# Mutating a minibinder against a DUF7344 domain-containing protein

The starting design was a 64-residue, three-helix minibinder, modelled against helices of a DUF7344 domain-containing protein from an unclassified Haladaptatus.

Target: MPNSDNYHAPTLALGTAFELLANPMRRQVIYYLRESGQDVASVDELVECVHAETSVVNAPERARVGLVHRHLPKLADHGVIEFDSRSETVRYRDGHRLGAVVAFAAEHER

Starting binder: SSLEEVKAFVKAFFKNLPGEAQEEVIEAFEEILEAEEAGEADEELFKRAFKRMNEAIARYKKSQ

Modelled complex:
């Protein structure tokens, strides 16, 4: 692999990282993507994960609507994920600063 | 603002910590924010700040 810096996500401002992590569904998505070890996850996997973990039970359709129309686009807009709405797949973009904050949050929530 | 986002997150996410412990966490993040604004943030600052935060949280939990 040539210079890995060519694939480094842009540095995310710390305040933006905290804004992205303020929502528990967005946190669970990021935790899942970091832990899964797979390059790509389906939206269906993420819906199941978020529904199980946030205790907003009995509303998987509402979780899906929120993920597809609000949370996944927001994460993608900031370069945290790549979201392909046509194939309904998501790829995590490992970011150095966001990763540190996420690891800290996960250590104290999971 | 970035600081206000950090404060809001810490107060909500760590709502079960006493205010003194929350403030230690906020202060460590504030140090990072100030260094970033000055263009002086580096990996050692991050490592040191997160270690300080974790130690503060652990001290509180041990005293329970």
């Amino acid at each position: 692999m040539p210079n890995s810096d060519n694939y480094h996500a842009p540095t995310l401002a710390l305040g933006t990282a905290f804004e992205l992590l303020a929502n528990p569904m967005r946190r669970q998505v990021i935790y899942y993507l970091r832990e899964s070890g797979q390059d790509v996850a389906s939206v269906d996997e993420l819906v199941e994960c978020v529904h199980a973990e946030t205790s907003v039970v009995n509303a998987p359709e509402r979780a899906r609507v929120g993920l597809v129309h609000r949370h996944l686009p927001k994460l993608a807009d900031h370069g945290v994920i790549e979201f392909d709405s046509r194939s309904e797949t998501v790829r995590y973009r490992d970011g150095h600063r966001l990763g540190a904050v996420v690891a800290f949050a996960a250590e104290h929530e999971r | 603002s970035s600081l206000e986002e950090v404060k809001a997150f810490v107060k909500a996410f760590f709502k079960n910590l006493p205010g003194e412990a929350q403030e230690e966490v906020i202060e460590a993040f504030e140090e990072i924010l100030e260094a970033e604004e000055a263009g002086e943030a580096d990996e050692e600052l991050f490592k040191r700040a997160f270690k300080r935060m974790n130690e503060a949280i652990a001290r509180y939990k041990k005293s329970q």

The binder's first helix lay along target F18 and L21 and reached A105 and H108. Its second covered target L14 and formed a salt bridge with R97, while its third followed target R97, A100, V101, F104 and H108.

All structures and binding outcomes here came from prediction, not experiment. Each mutant was built on and compared with the template, the best design up to that point. Mutations always refer to the binder.

## E36->R and E43->F

Binder E36, in helix 2, formed the salt bridge with target R97, and E43, in helix 3, only grazed target H96. The modelled interface deteriorated sharply, and the mutant could not be placed reliably. Arginine facing arginine would turn attraction into repulsion, although the exposed phenylalanine may also have contributed.

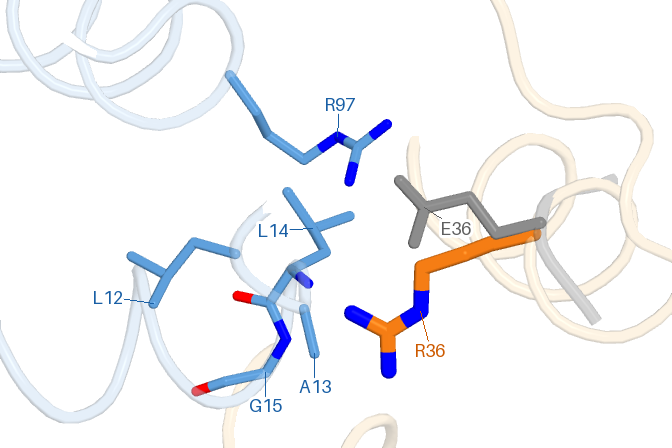
E36->R near target L14 and R97, overlaid on the template's pose, with the old side chain gray, the new one orange and target residues blue. Throughout, dashed lines are the polar contacts of just the one model drawn; the text counts only contacts that most of the models share.

## F13->Y and E36->R

Binder F13, in helix 1, rested against target R27, A105, H108 and E109, while E36 paired with target R97. This mutant scored far below the template, with no dependable binding position. The charge reversal was again a suspect, so little could be learned about tyrosine's extra hydroxyl.

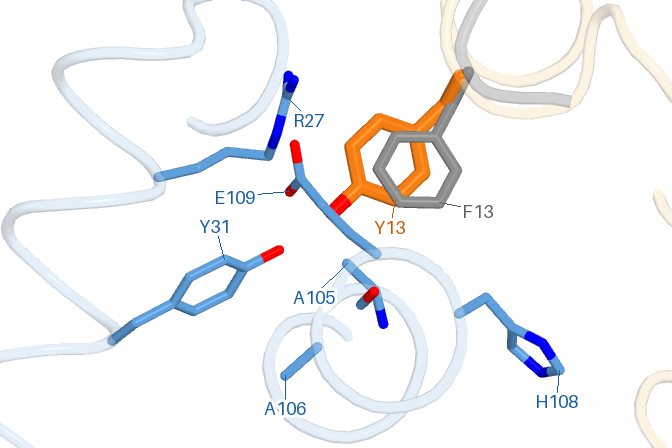
F13->Y among target R27, A105, H108 and E109, overlaid on the template's pose.

## E43->F and I57->N

In binder helix 3, E43 brushed target H96, and I57 lay against target F104 and H108. The pair ranked much lower, and its placement was uncertain. Polar asparagine probably covered those rings poorly, but the effect of F43 could not be separated out.

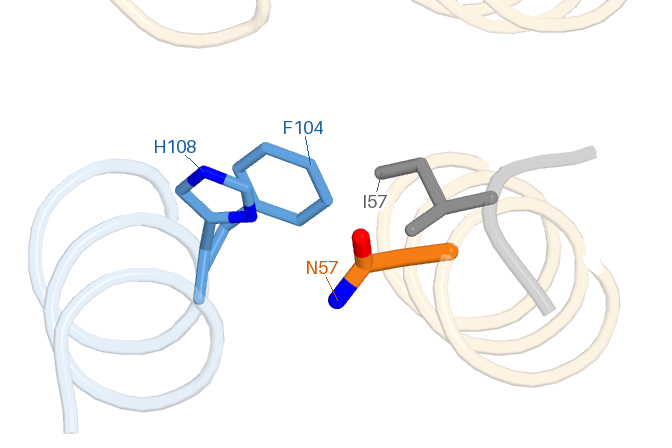
I57->N beside target F104 and H108.

## N54->H and I57->H

Binder N54 touched target F104 and hydrogen-bonded to H108, and I57, a turn further along, touched both. The mutant was predicted to bind far more weakly, and no trustworthy complex emerged. Two rigid imidazoles may have crowded the target's rings or disrupted the hydrogen bond.

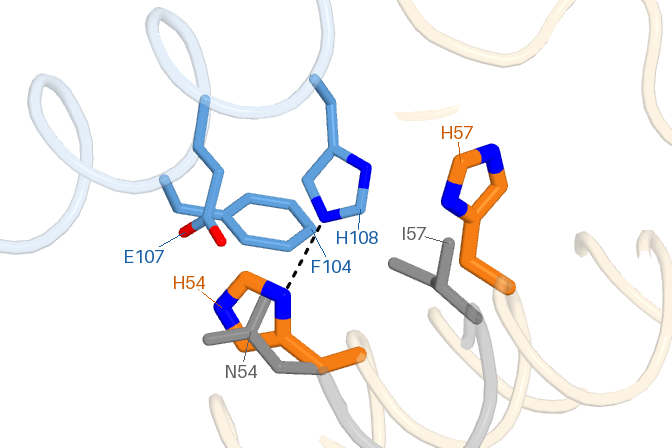
N54->H and I57->H near target F104, E107 and H108.

## E43->H and F50->L

Binder E43 skimmed target H96, whereas F50, in helix 3, spanned target A100, V101 and F104. The mutant scored below the template. H43 made no lasting contact, L50 reached only target F104, and binder E36 stopped packing against target R97. Leucine was probably too small for this broad hydrophobic patch, despite new contacts from binder E5, F9 and F46.

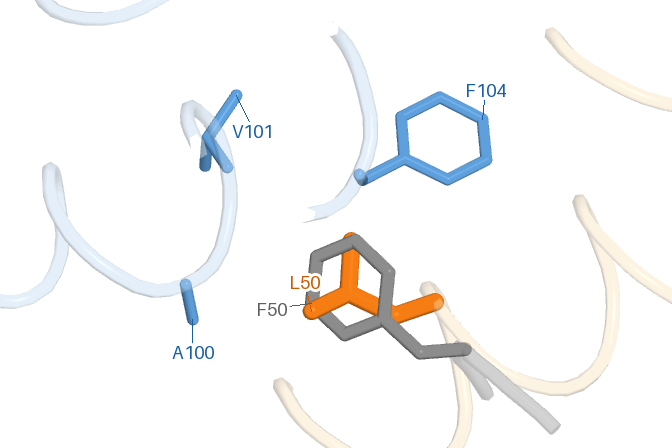
F50->L facing target A100, V101 and F104.

## E5->D and I57->V

Binder E5, in helix 1, sat near the like-charged target E19, and I57 covered target F104 and H108. The modelled interface deteriorated greatly, leaving no reliable pose. Each mutation removed just one carbon and preserved the side chain's character, and the contacts offered no explanation for so large a drop.

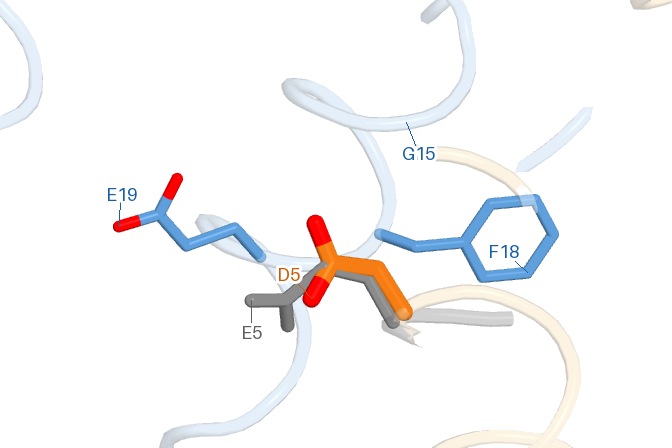
E5->D near target G15, F18 and E19.

## L33->K and F46->Y

Binder L33, in helix 2, leaned on target L14, and F46, in helix 3, on target R97. This combination ranked far lower. K33 hardly reached target L14, Y46 lay against target A9 and P10 instead of R97, and binder E36 lost its salt bridge. Adding a charge and a hydroxyl to these hydrophobic positions seemed to unsettle this end of the interface.

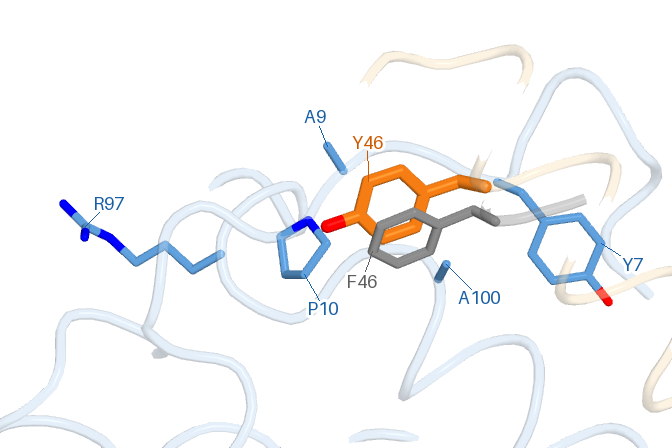
F46->Y with target A9, P10, R97 and A100.

## F29->N and L33->T

In binder helix 2, F29 bridged target F18 and F104, and L33 met target L14. Predicted binding was much weaker, with no convincing placement. Smaller, polar side chains probably left these hydrophobic residues poorly covered, and may also have loosened the binder's own core.

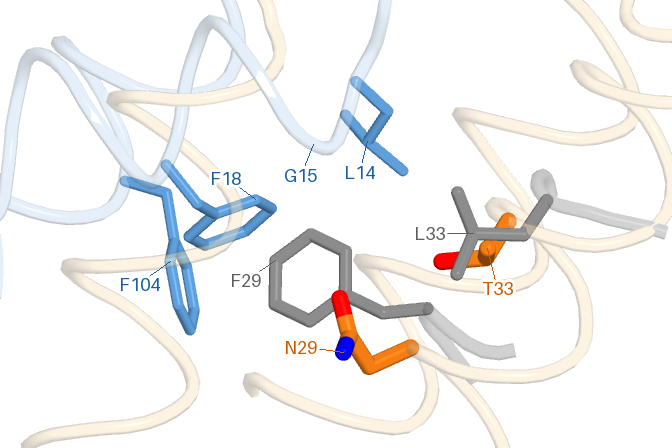
F29->N and L33->T near target L14, F18 and F104, overlaid on the template's pose.

## I32->L and E43->N

Binder I32, in helix 2, touched target L14, and E43 sat at the fringe by target H96. The modelled interface improved, and this mutant became the template. L32 and N43 kept much the same contacts, while binder F46 now also reached target L14. Leucine's different branching may have let the side chains settle around that residue, though neither mutation was tested alone.

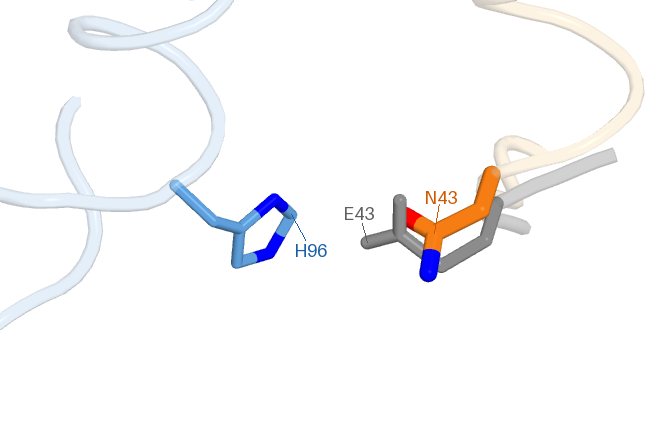
E43->N beside target H96.

## F13->V and F46->V

Binder F13 contacted target R27, A105, H108 and E109, and F46 now lay against target L14 and R97. The mutant ranked lower than the new template. V13 retained only target R27 and A105, V46 had no steady partner, and binder E36, F50 and N54 each lost some packing. Valine at 46 seemed too short to reach the target, but both rings had gone at once.

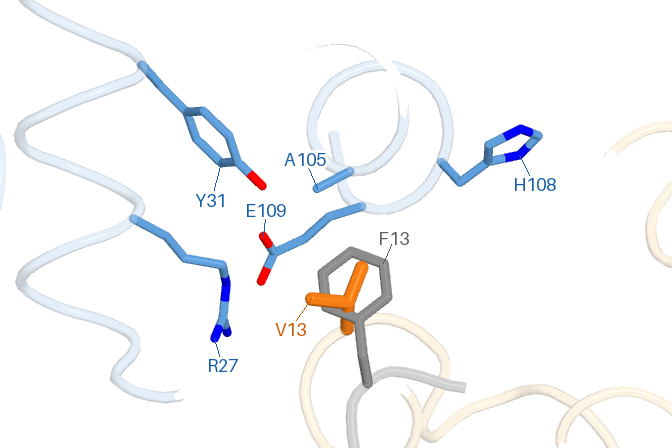
F13->V among target R27, A105, H108 and E109.

## E5->N and E36->Q

Binder E5 lightly touched target G15, F18 and E19. Binder E36 bridged to target R97, packed against L14 and hydrogen-bonded to its backbone. The mutant scored about level with the template, which was retained.

N5 hydrogen-bonded to the backbone of target G15, and Q36 to that of P10, L12 and L14. Binder N43 and F46 picked up target A9, while F46 left R97. These new contacts may have offset the missing salt bridge, which was evidently dispensable here.

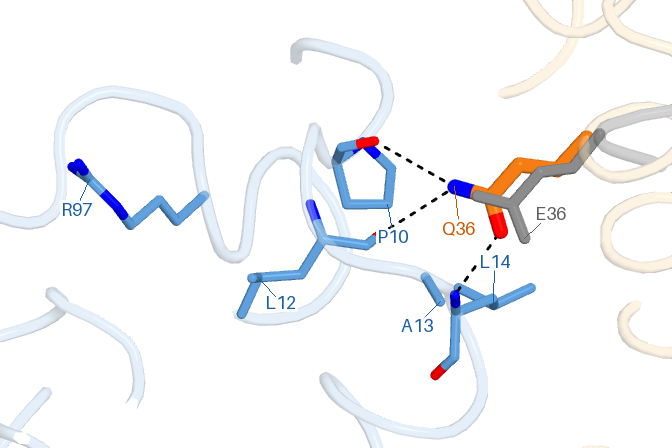
E36->Q with target P10, L12, A13, L14 and R97.

## E36->M and F50->V

Binder E36 made polar contacts with target R97 and the L14 backbone, and F50 covered target A100, V101 and F104. The mutant fell far below the template and could not be positioned with confidence. Methionine lacks the strong hydrogen bonding of glutamate or glutamine, and valine is even smaller than the leucine tried at 50, so both changes plausibly hurt.

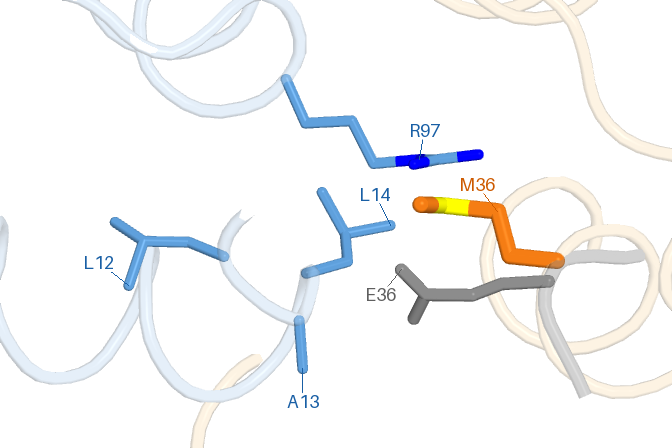
E36->M near target L14 and R97, overlaid on the template's pose.

## M53->A and I57->V

In binder helix 3, M53 touched target F104, and I57 touched target F104 and H108. The mutant was predicted to bind more tightly and became the template. A53 still met target F104, V57 kept only H108, and binder E5 gained packing on target G15 and E19 and a hydrogen bond to the T16 backbone. Less bulk may have let the binder seat better. V57 had fared badly in the earlier pairing, so its effect apparently depended on context.

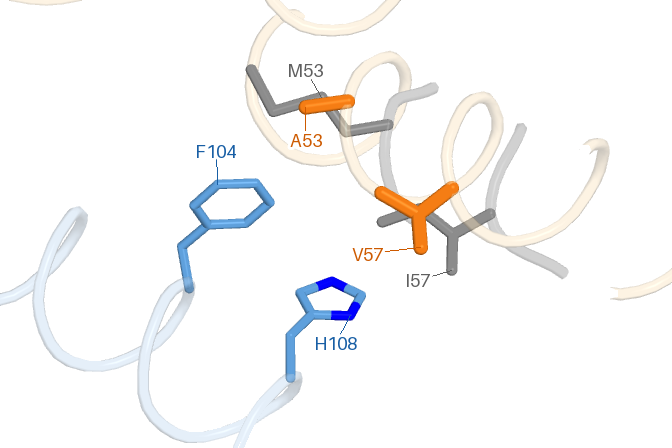
M53->A and I57->V beside target F104 and H108.

## E5->D and F13->V

Binder E5 lay against target G15 and E19 and hydrogen-bonded to the T16 backbone, while F13 contacted target R27, A105, H108 and E109. The mutant ranked higher and took over as the template.

D5 lost the hydrogen bond and sat near the negative charge of target E19, and V13 kept only target R27 and A105. However, binder F9 gained target V101 and A105, and binder V25 reached target F104, although F50 lost target F18. Shorter side chains may have let F9 settle deeper. Both mutations had appeared in lower-ranking mutants, which showed the risk of judging a mutation from one pairing.

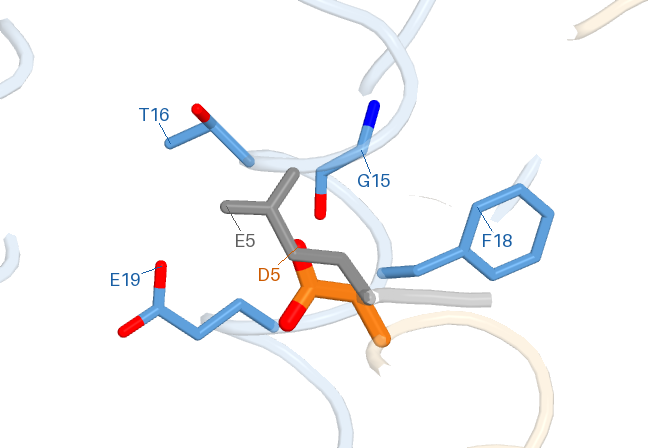
E5->D near target G15, T16, F18 and E19.

## K47->D and S63->M

Binder K47 and S63, both in helix 3, had no regular contact with the target. Predicted binding was essentially unchanged, and the template stayed. Neither new side chain engaged the target, which probably explained why even a charge reversal was tolerated. Binder K61 gained a hydrogen bond to target H108 without evident benefit.

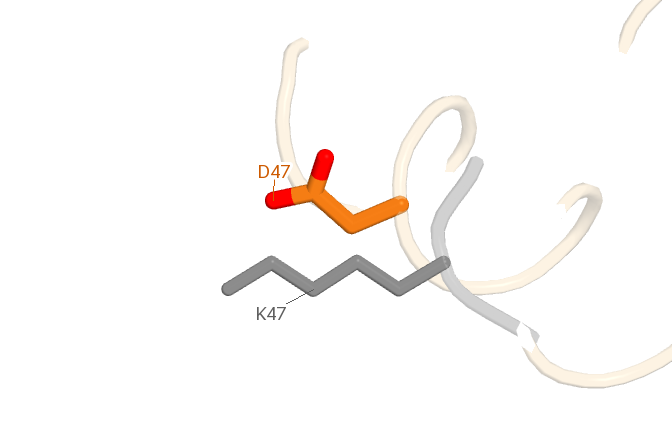
K47->D, with no target residue near enough to be drawn.

## D5->E and F9->L

Binder D5 touched target G15 and E19, and F9, in helix 1, was nestled among target F18, L21, A22, V101, F104 and A105. The modelled interface deteriorated. E5 packed against the same residues as D5, but L9 lost target A22, V101 and A105. Incomplete filling of this pocket was the likelier cause, since glutamate at 5 had served in earlier templates.

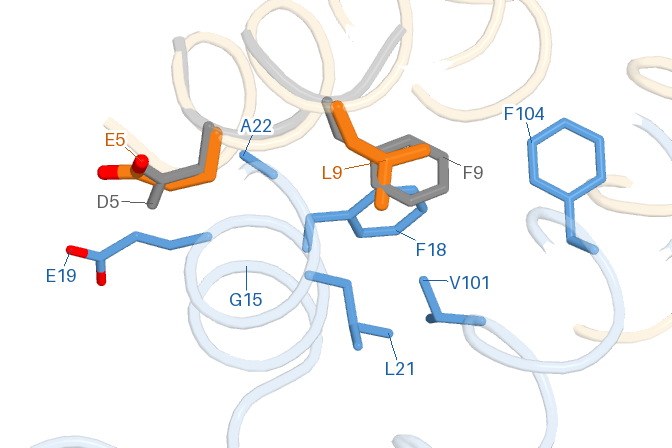
D5->E and F9->L with target G15, F18, E19, L21, A22, V101 and F104.

## F14->L and F50->V

Binder F14, in the loop after helix 1, rested on target F104 and H108, and F50 spanned target A100, V101 and F104. The mutant was predicted to bind more weakly. The binder's new L14 kept both partners, but V50 only brushed target A100, and binder F46 lost target H96. The gap at 50 was the more likely culprit, consistent with both earlier reductions there.

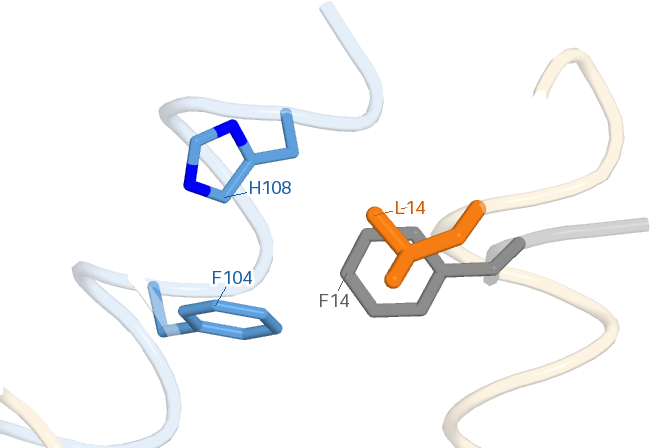
F14->L beside target F104 and H108.

## The final design

The best design carried E5->D, F13->V, I32->L, E43->N, M53->A and I57->V. It ranked far higher than the starting binder, and its interface was predicted with confidence.

Final binder: SSLEDVKAFVKAVFKNLPGEAQEEVIEAFEELLEAEEAGEADNELFKRAFKRANEAVARYKKSQ

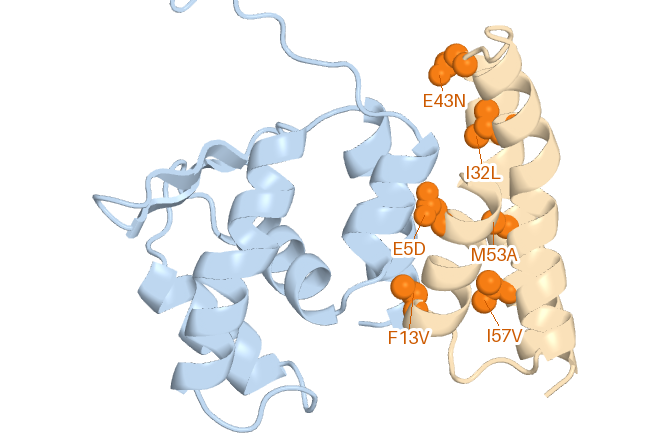
The final complex, with the target pale blue, the binder pale orange and side chains that differ from the start shown as orange spheres.

## What the target wanted from a binder

The predictions favored large hydrophobic side chains over the surface formed by target F18, L21, A100, V101 and F104. Binder F9 and F50 covered most of it, with F29 bridging target F18 and F104 and F46 lying along target H96, R97 and A100. Every mutant that replaced one of these phenylalanines ranked lower, though each also carried a second mutation.

Around target L14, the models preferred leucines at binder 32 and 33. Binder 36 was best served by glutamate or glutamine, both able to hydrogen-bond to the target backbone. Near target F104, A105 and H108, small hydrophobic residues at binder 13, 53 and 57 suited the final context, alongside the retained F14 and the hydrogen bond from N54.

The changes to avoid, as far as paired mutations could show, were smaller residues at binder 9, 46 and 50, polar ones at 29, 33 and 57, and arginine or methionine at 36. Binder 47 and 63, away from the interface, appeared free to vary.